Supplementary note: sequence variants of a nanobody against a DUF2147 domain-containing protein

The target is a DUF2147 domain-containing protein from Cyclobacterium, and the binder is a nanobody; residues are numbered sequentially along each chain as shown.

Target sequence: MNLRQTQWLTKTVTLFFVSILTAFSFRAHAQIEGQWKDTEKGITIFIYEQEGKYFGRLISSEDAEQNKQIQENGKIVLLRDFEKKSDTKFCCGTIFQPKAKRTLDATLYLEDDKTLKINASYGFFSGTKYWKRL

Starting nanobody sequence, the first parent sequence: QVQLVESGGGLVQPGGSLRLSCAASGFTFSKYDMYWVRQAPGKGPEWLSHMDPSGTTTKYTDSVKGRFTISRDNAKNTLYLQMNSLKPDDTAVYYCVAGNIFDPDGFYWGQGTQVTVSS

The structures described here are computed models, and whether each replacement raises, lowers or preserves binding is likewise a computed judgment, not a measurement.

The variant D33R+T57S+I101V+F107V is a better predicted binder than the parent sequence. In CDR1, D33 sits near target S126 with little contact, whereas R33 hydrogen-bonds to both the backbone and the side chain of S126. In CDR3, V101 keeps the backbone hydrogen bonds of I101 to target Q97 and R102 and still lies against L104, S121, Y122, F125 and S126. V107, like F107, rests on target F125. Position 57 in CDR2 has no steady target contact with either residue. Elsewhere, binder V37 now meets target F124, V97 meets F125 and P104 meets R102, while W47 loses F125. The new polar contacts of R33 plausibly contribute, but the four replacements are not separated. All four are carried forward.

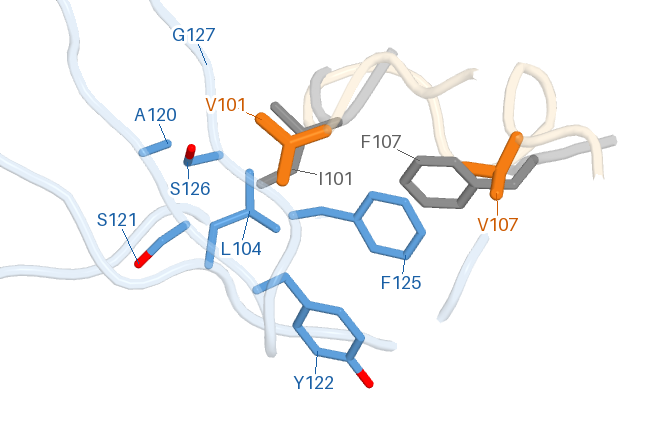
Close-up of I101V and F107V, with the old side chains in gray, the new ones in orange and target residues L104, A120, S121, Y122, F125, S126 and G127 in blue. Throughout, dashed lines are the polar contacts of just the one model drawn; the text follows the consensus of the predictions, so the two can differ.

The next variant, R33P+V101F+F102Y+D103G, is predicted to weaken binding greatly. In the parent sequence, R33 hydrogen-bonds to target S126, V101 fills a mostly nonpolar patch around L104 and F125, and F102 lies against I118, A120, G127, T128 and K129. D103 makes only slight contact with Q97. The variant's interface is not modelled reliably, so its new contacts cannot be read. One likely factor is that proline has no polar side-chain group to replace the hydrogen bonds of R33, though the loss cannot be assigned to any single replacement. The parent sequence is unchanged.

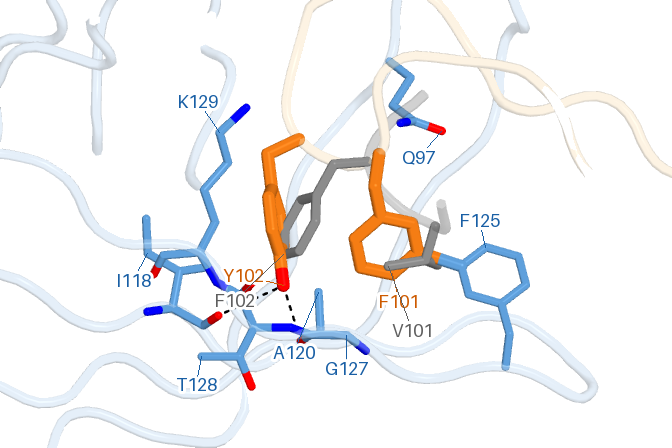
Close-up of F102Y and V101F, with target residues Q97, I118, A120, F125, G127, T128 and K129.

In CDR2, the single replacement H50D is expected to help. H50 has only a marginal contact with target S126 in the parent sequence, and D50 has no steady target contact at all. The contacts therefore do not explain the gain, and the cause stays open. D50 joins the parent sequence.

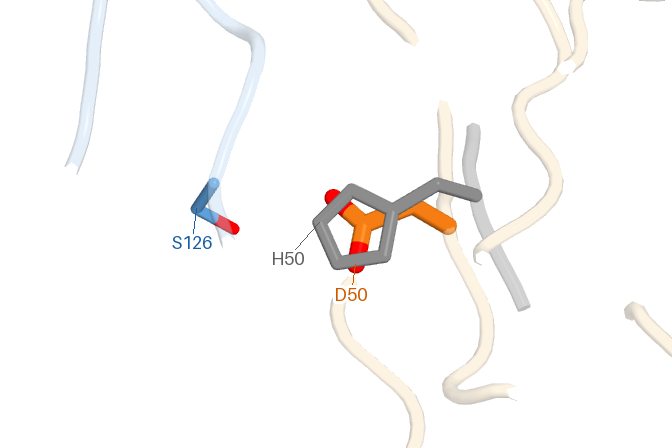
Close-up of H50D, with target residue S126.

The variant Y35M+K59Q is computed to be strongly unfavorable. The CDR1 residue Y35 lies against target F124 and F125, and its side chain hydrogen-bonds to the backbone of S126. K59, in CDR2, has only a faint contact with S126. No dependable placement is available for either new side chain. Methionine is nonpolar enough to sit near phenylalanine, but it lacks both the aromatic ring and the hydroxyl of tyrosine, which may account for much of the loss; K59Q is not tested apart from it. Neither replacement is kept.

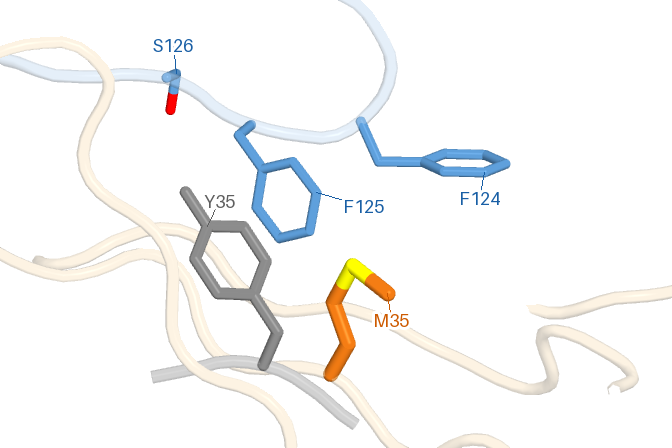
Close-up of Y35M, with target residues F124, F125 and S126.

With D105E, in CDR3, the modelled interaction stays about as strong as before. D105 has no steady target contact in the parent sequence, while the longer E105 forms a salt bridge with target K99. The added charge pair seems to bring little net benefit at this position. D105 is retained.

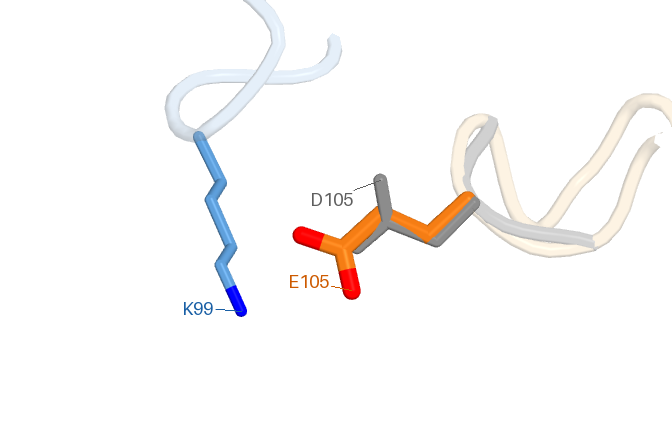
Close-up of D105E, with target residue K99.

The variant R33N+Y35F+V101L+P104R is a much poorer predicted binder. It alters two CDR1 residues that hydrogen-bond to the backbone of target S126, R33 and Y35, and two CDR3 residues: V101, set among L104, A120, S121, Y122, F125 and S126, and P104, which touches A100. The model does not place the new side chains with confidence. Phenylalanine keeps the ring of Y35 but has no hydroxyl, so the loss of that hydrogen bond is one plausible cause among several. The parent sequence stands.

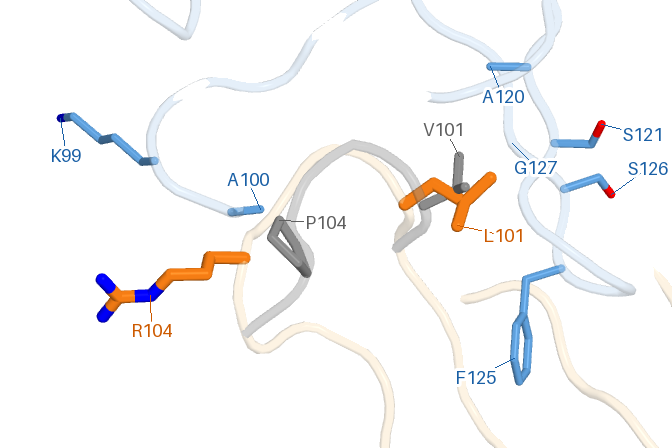
Close-up of V101L and P104R, with target residues K99, A100, A120, S121, F125, S126 and G127.

D52N, in CDR2, leaves predicted binding essentially level. Neither D52 nor N52 has a steady contact with the target, which fits a small effect. The one recorded shift is elsewhere: the backbone of binder F102 gains a hydrogen bond to target K41, without a clear benefit. On its own, this replacement is not carried forward.

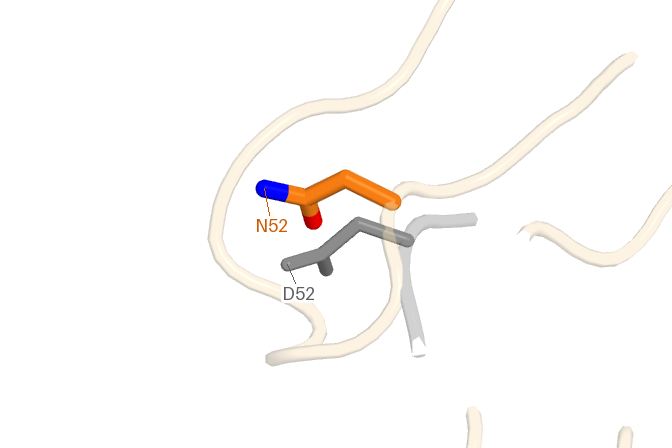
Close-up of D52N, where no target residue is close enough to be drawn.

The single replacement R33A is predicted to weaken binding by a large margin. R33 hydrogen-bonds to the backbone of target S126; A33 merely grazes that residue. Alanine is small and has no polar side-chain group, so the lost hydrogen bond is the likeliest reason. Because nothing else changes, this variant ties a large effect to position 33 itself. R33 stays.

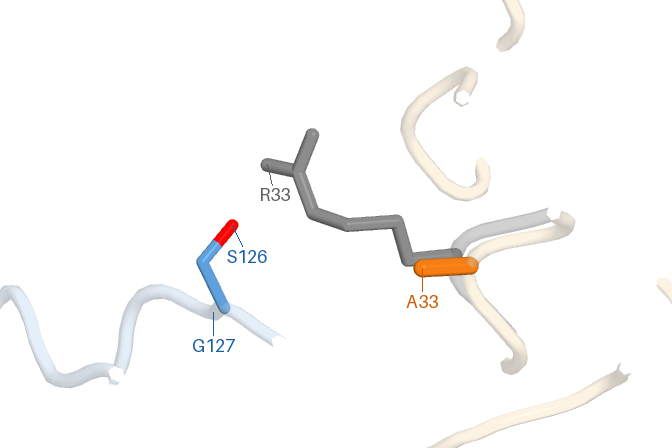
Close-up of R33A, with target residues S126 and G127.

At the next CDR3 position, F102H is expected to hurt binding severely. F102 lies against target L104, I118, A120, G127, T128 and K129, and its backbone hydrogen-bonds to Q97. H102 keeps that backbone bond, adds one to K41, and gains side-chain hydrogen bonds to the backbone of I118 and G127, yet it loses contact with L104 and A120. The more polar histidine ring probably suits this partly nonpolar pocket less well, and the extra hydrogen bonds do not make up for it. F102 is retained.

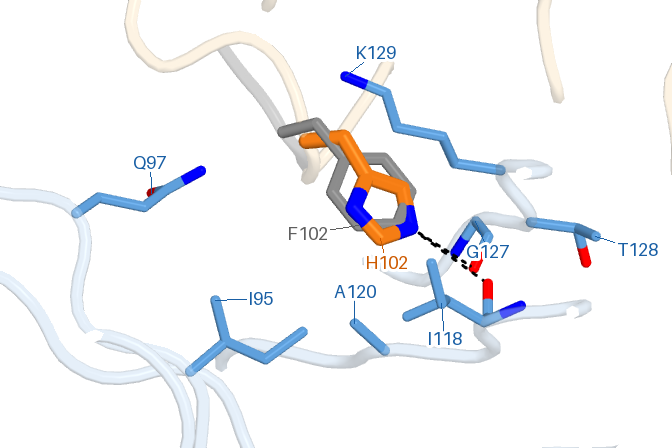
Close-up of F102H, with target residues I95, Q97, I118, A120, G127, T128 and K129.

The variant D52N+G106S is computed to be favorable relative to the parent sequence. Neither N52 in CDR2 nor S106 in CDR3 has a steady target contact, and neither did the residues they replace. The backbone of F102 again gains a hydrogen bond to target K41, but the same gain accompanied D52N alone without improving the prediction. G106S may therefore matter, alone or together with N52, though the contacts do not show how. Both replacements enter the parent sequence.

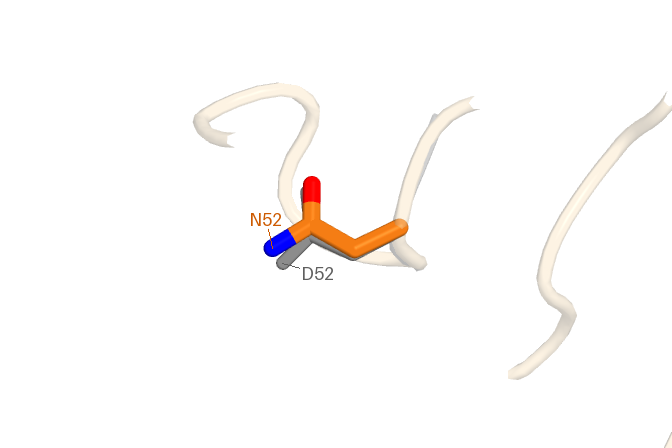
Close-up of D52N, with no target residue close enough to be drawn.

For Y32T+R33D+V101I+V107E, the modelled interaction gets much weaker. Y32 has no steady target contact, but R33 hydrogen-bonds to the backbone of target S126, V101 occupies the patch around L104 and F125, and V107 rests on F125. The altered interface has no trustworthy model. A negatively charged glutamate is a poor match for the aromatic F125, which may contribute, but R33D also removes an important arginine, and the effects cannot be separated. None of the four is kept.

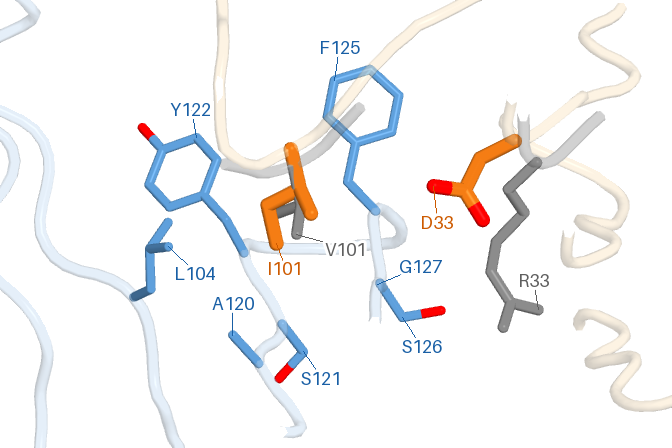
Close-up of V101I and R33D, with target residues L104, A120, S121, Y122, F125, S126 and G127.

The CDR3 variant F102Y+D103E is a poorer predicted binder. Y102 still lies against target L104, I118, A120, G127, T128 and K129, and its side chain hydrogen-bonds to the backbone of I118, A120 and G127. However, the backbone hydrogen bonds of F102 to K41 and Q97 disappear. E103 forms a salt bridge with K41, where D103 had only a slight contact with Q97. The lost backbone bonds may outweigh the new polar contacts, although the share of each replacement is unknown. The parent sequence is unchanged.

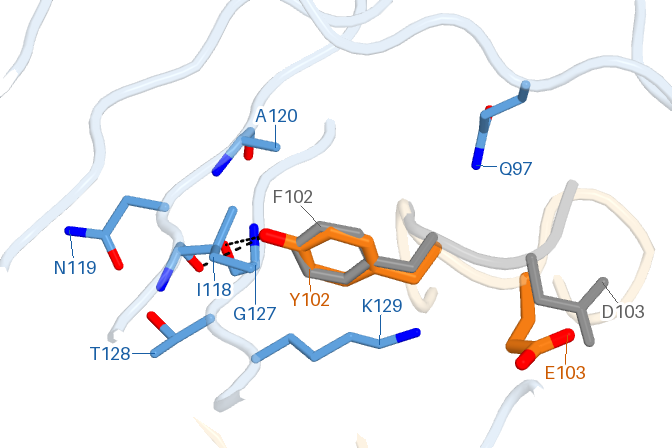
Close-up of F102Y and D103E, with target residues Q97, I118, N119, A120, G127, T128 and K129.

P104Q, also in CDR3, is computed to be unfavorable. P104 touches target A100 and R102, while Q104 keeps only the contact with A100. The loss of contact with R102 is a reasonable explanation, and here no other replacement clouds the comparison. P104 remains.

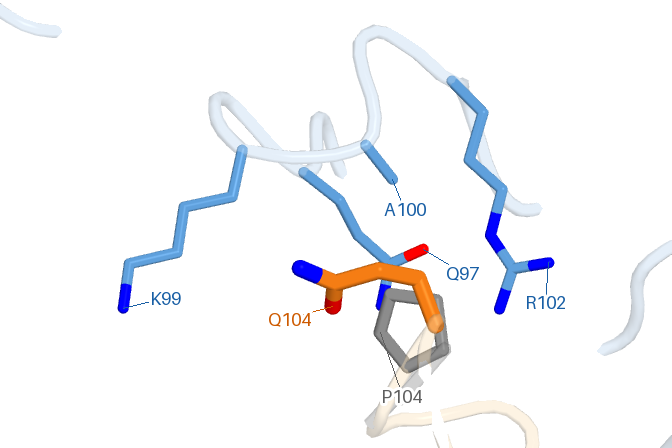
Close-up of P104Q, with target residues Q97, K99, A100 and R102.

The variant R33K+Y35D+V97R+P104A is predicted to bind far less well. In the parent sequence, R33 and Y35 hydrogen-bond to the backbone of target S126, Y35 also lies against F124 and F125, V97 meets F125, and P104 meets A100 and R102. The new side chains cannot be placed reliably. Y35D swaps an aromatic ring for a negative charge beside two phenylalanines, a probable contributor, but no single replacement can be blamed. All four are dropped.

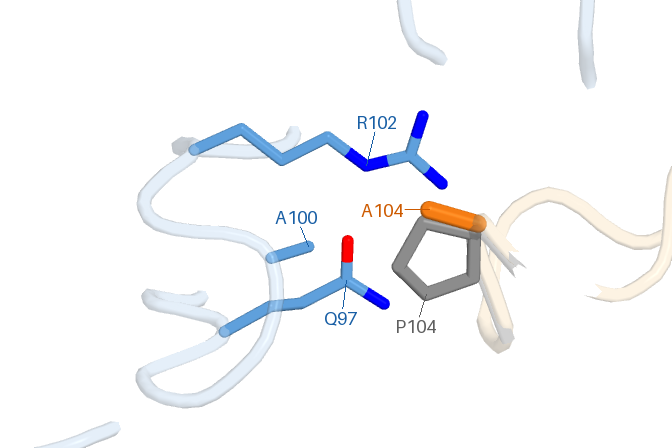
Close-up of P104A, with target residues Q97, A100 and R102.

The variant Y35V+G99N+V101I+F102Y is likewise expected to hurt binding badly. Y35 and V101 both contact target F125, G99 only brushes it, and F102 fills the pocket lined by L104, I118, A120, G127, T128 and K129. No reliable contacts are available for the variant. Valine at 35 lacks the ring and hydroxyl of tyrosine, which offers one possible reason, but the four replacements remain entangled. The parent sequence is retained.

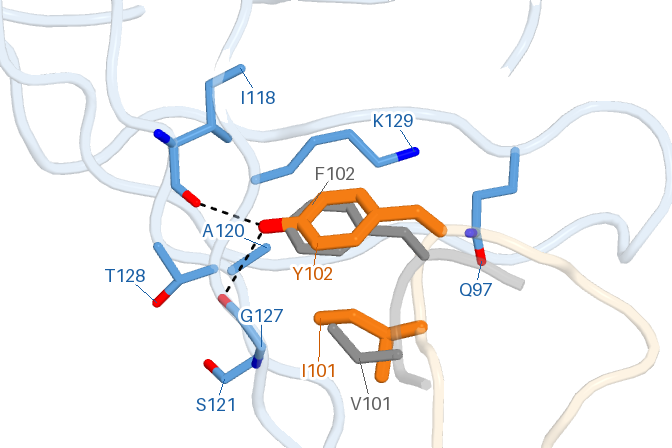
Close-up of F102Y and V101I, with target residues Q97, I118, A120, S121, G127, T128 and K129.

The best predicted design is thus the parent sequence after D52N+G106S. It differs from the starting nanobody by D33R, H50D, D52N, T57S, I101V, G106S and F107V, and is a far better predicted binder than that starting point.

Final nanobody sequence: QVQLVESGGGLVQPGGSLRLSCAASGFTFSKYRMYWVRQAPGKGPEWLSDMNPSGTSTKYTDSVKGRFTISRDNAKNTLYLQMNSLKPDDTAVYYCVAGNVFDPDSVYWGQGTQVTVSS

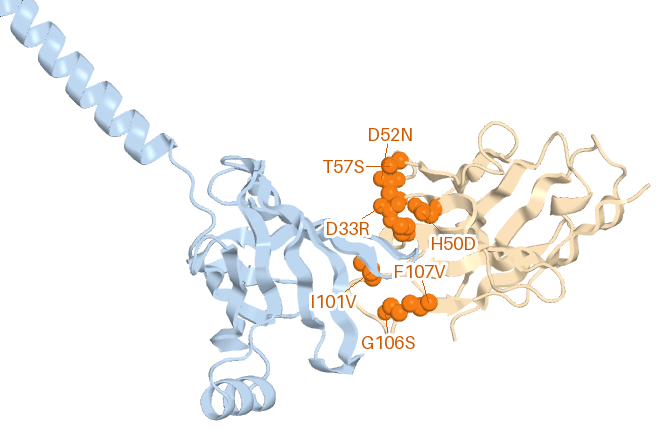
The whole final complex, with the target in pale blue, the binder in pale orange and the side chains that differ from the start as orange spheres.

Taken together, the predictions favor a binder that combines a few well-placed polar contacts with a largely nonpolar surface. At position 33 they favor arginine, which hydrogen-bonds to the backbone of target S126; alanine alone is heavily penalized, and lysine, asparagine, aspartate and proline appear only in variants that lose heavily. At position 35 they favor tyrosine, which combines an aromatic ring for target F124 and F125 with a hydrogen bond to S126. Every variant that changes it fares much worse, although it is never changed alone.

In CDR3, position 102 calls for phenylalanine in the pocket around target I118, A120 and G127. Histidine alone is strongly unfavorable, and tyrosine appears only in losing combinations, so extra side-chain hydrogen bonds are no reliable substitute. Position 101 suits a compact nonpolar residue whose backbone bonds to target Q97 and R102. Valine is present in the best design, but its advantage over isoleucine, leucine or phenylalanine is never isolated. Proline is favored over glutamine at 104, against target A100 and R102. Small nonpolar residues at 97 and 107 fit against target F125; charged replacements there occur only in heavily losing groups, so avoiding them is sensible but not proven. The framework residues V37, W47 and W109 complete the nonpolar contact with F124.

Away from direct contact, the predictions favor aspartate over histidine at 50, and serine at 106 when paired with N52, for reasons the contacts do not reveal. New salt bridges deserve caution: the one from E105 to target K99 brings no clear gain, and the one from E103 to K41 appears in a variant that is weaker overall. The safest course the predictions suggest is to preserve R33, Y35, F102 and P104, and to explore changes elsewhere one at a time.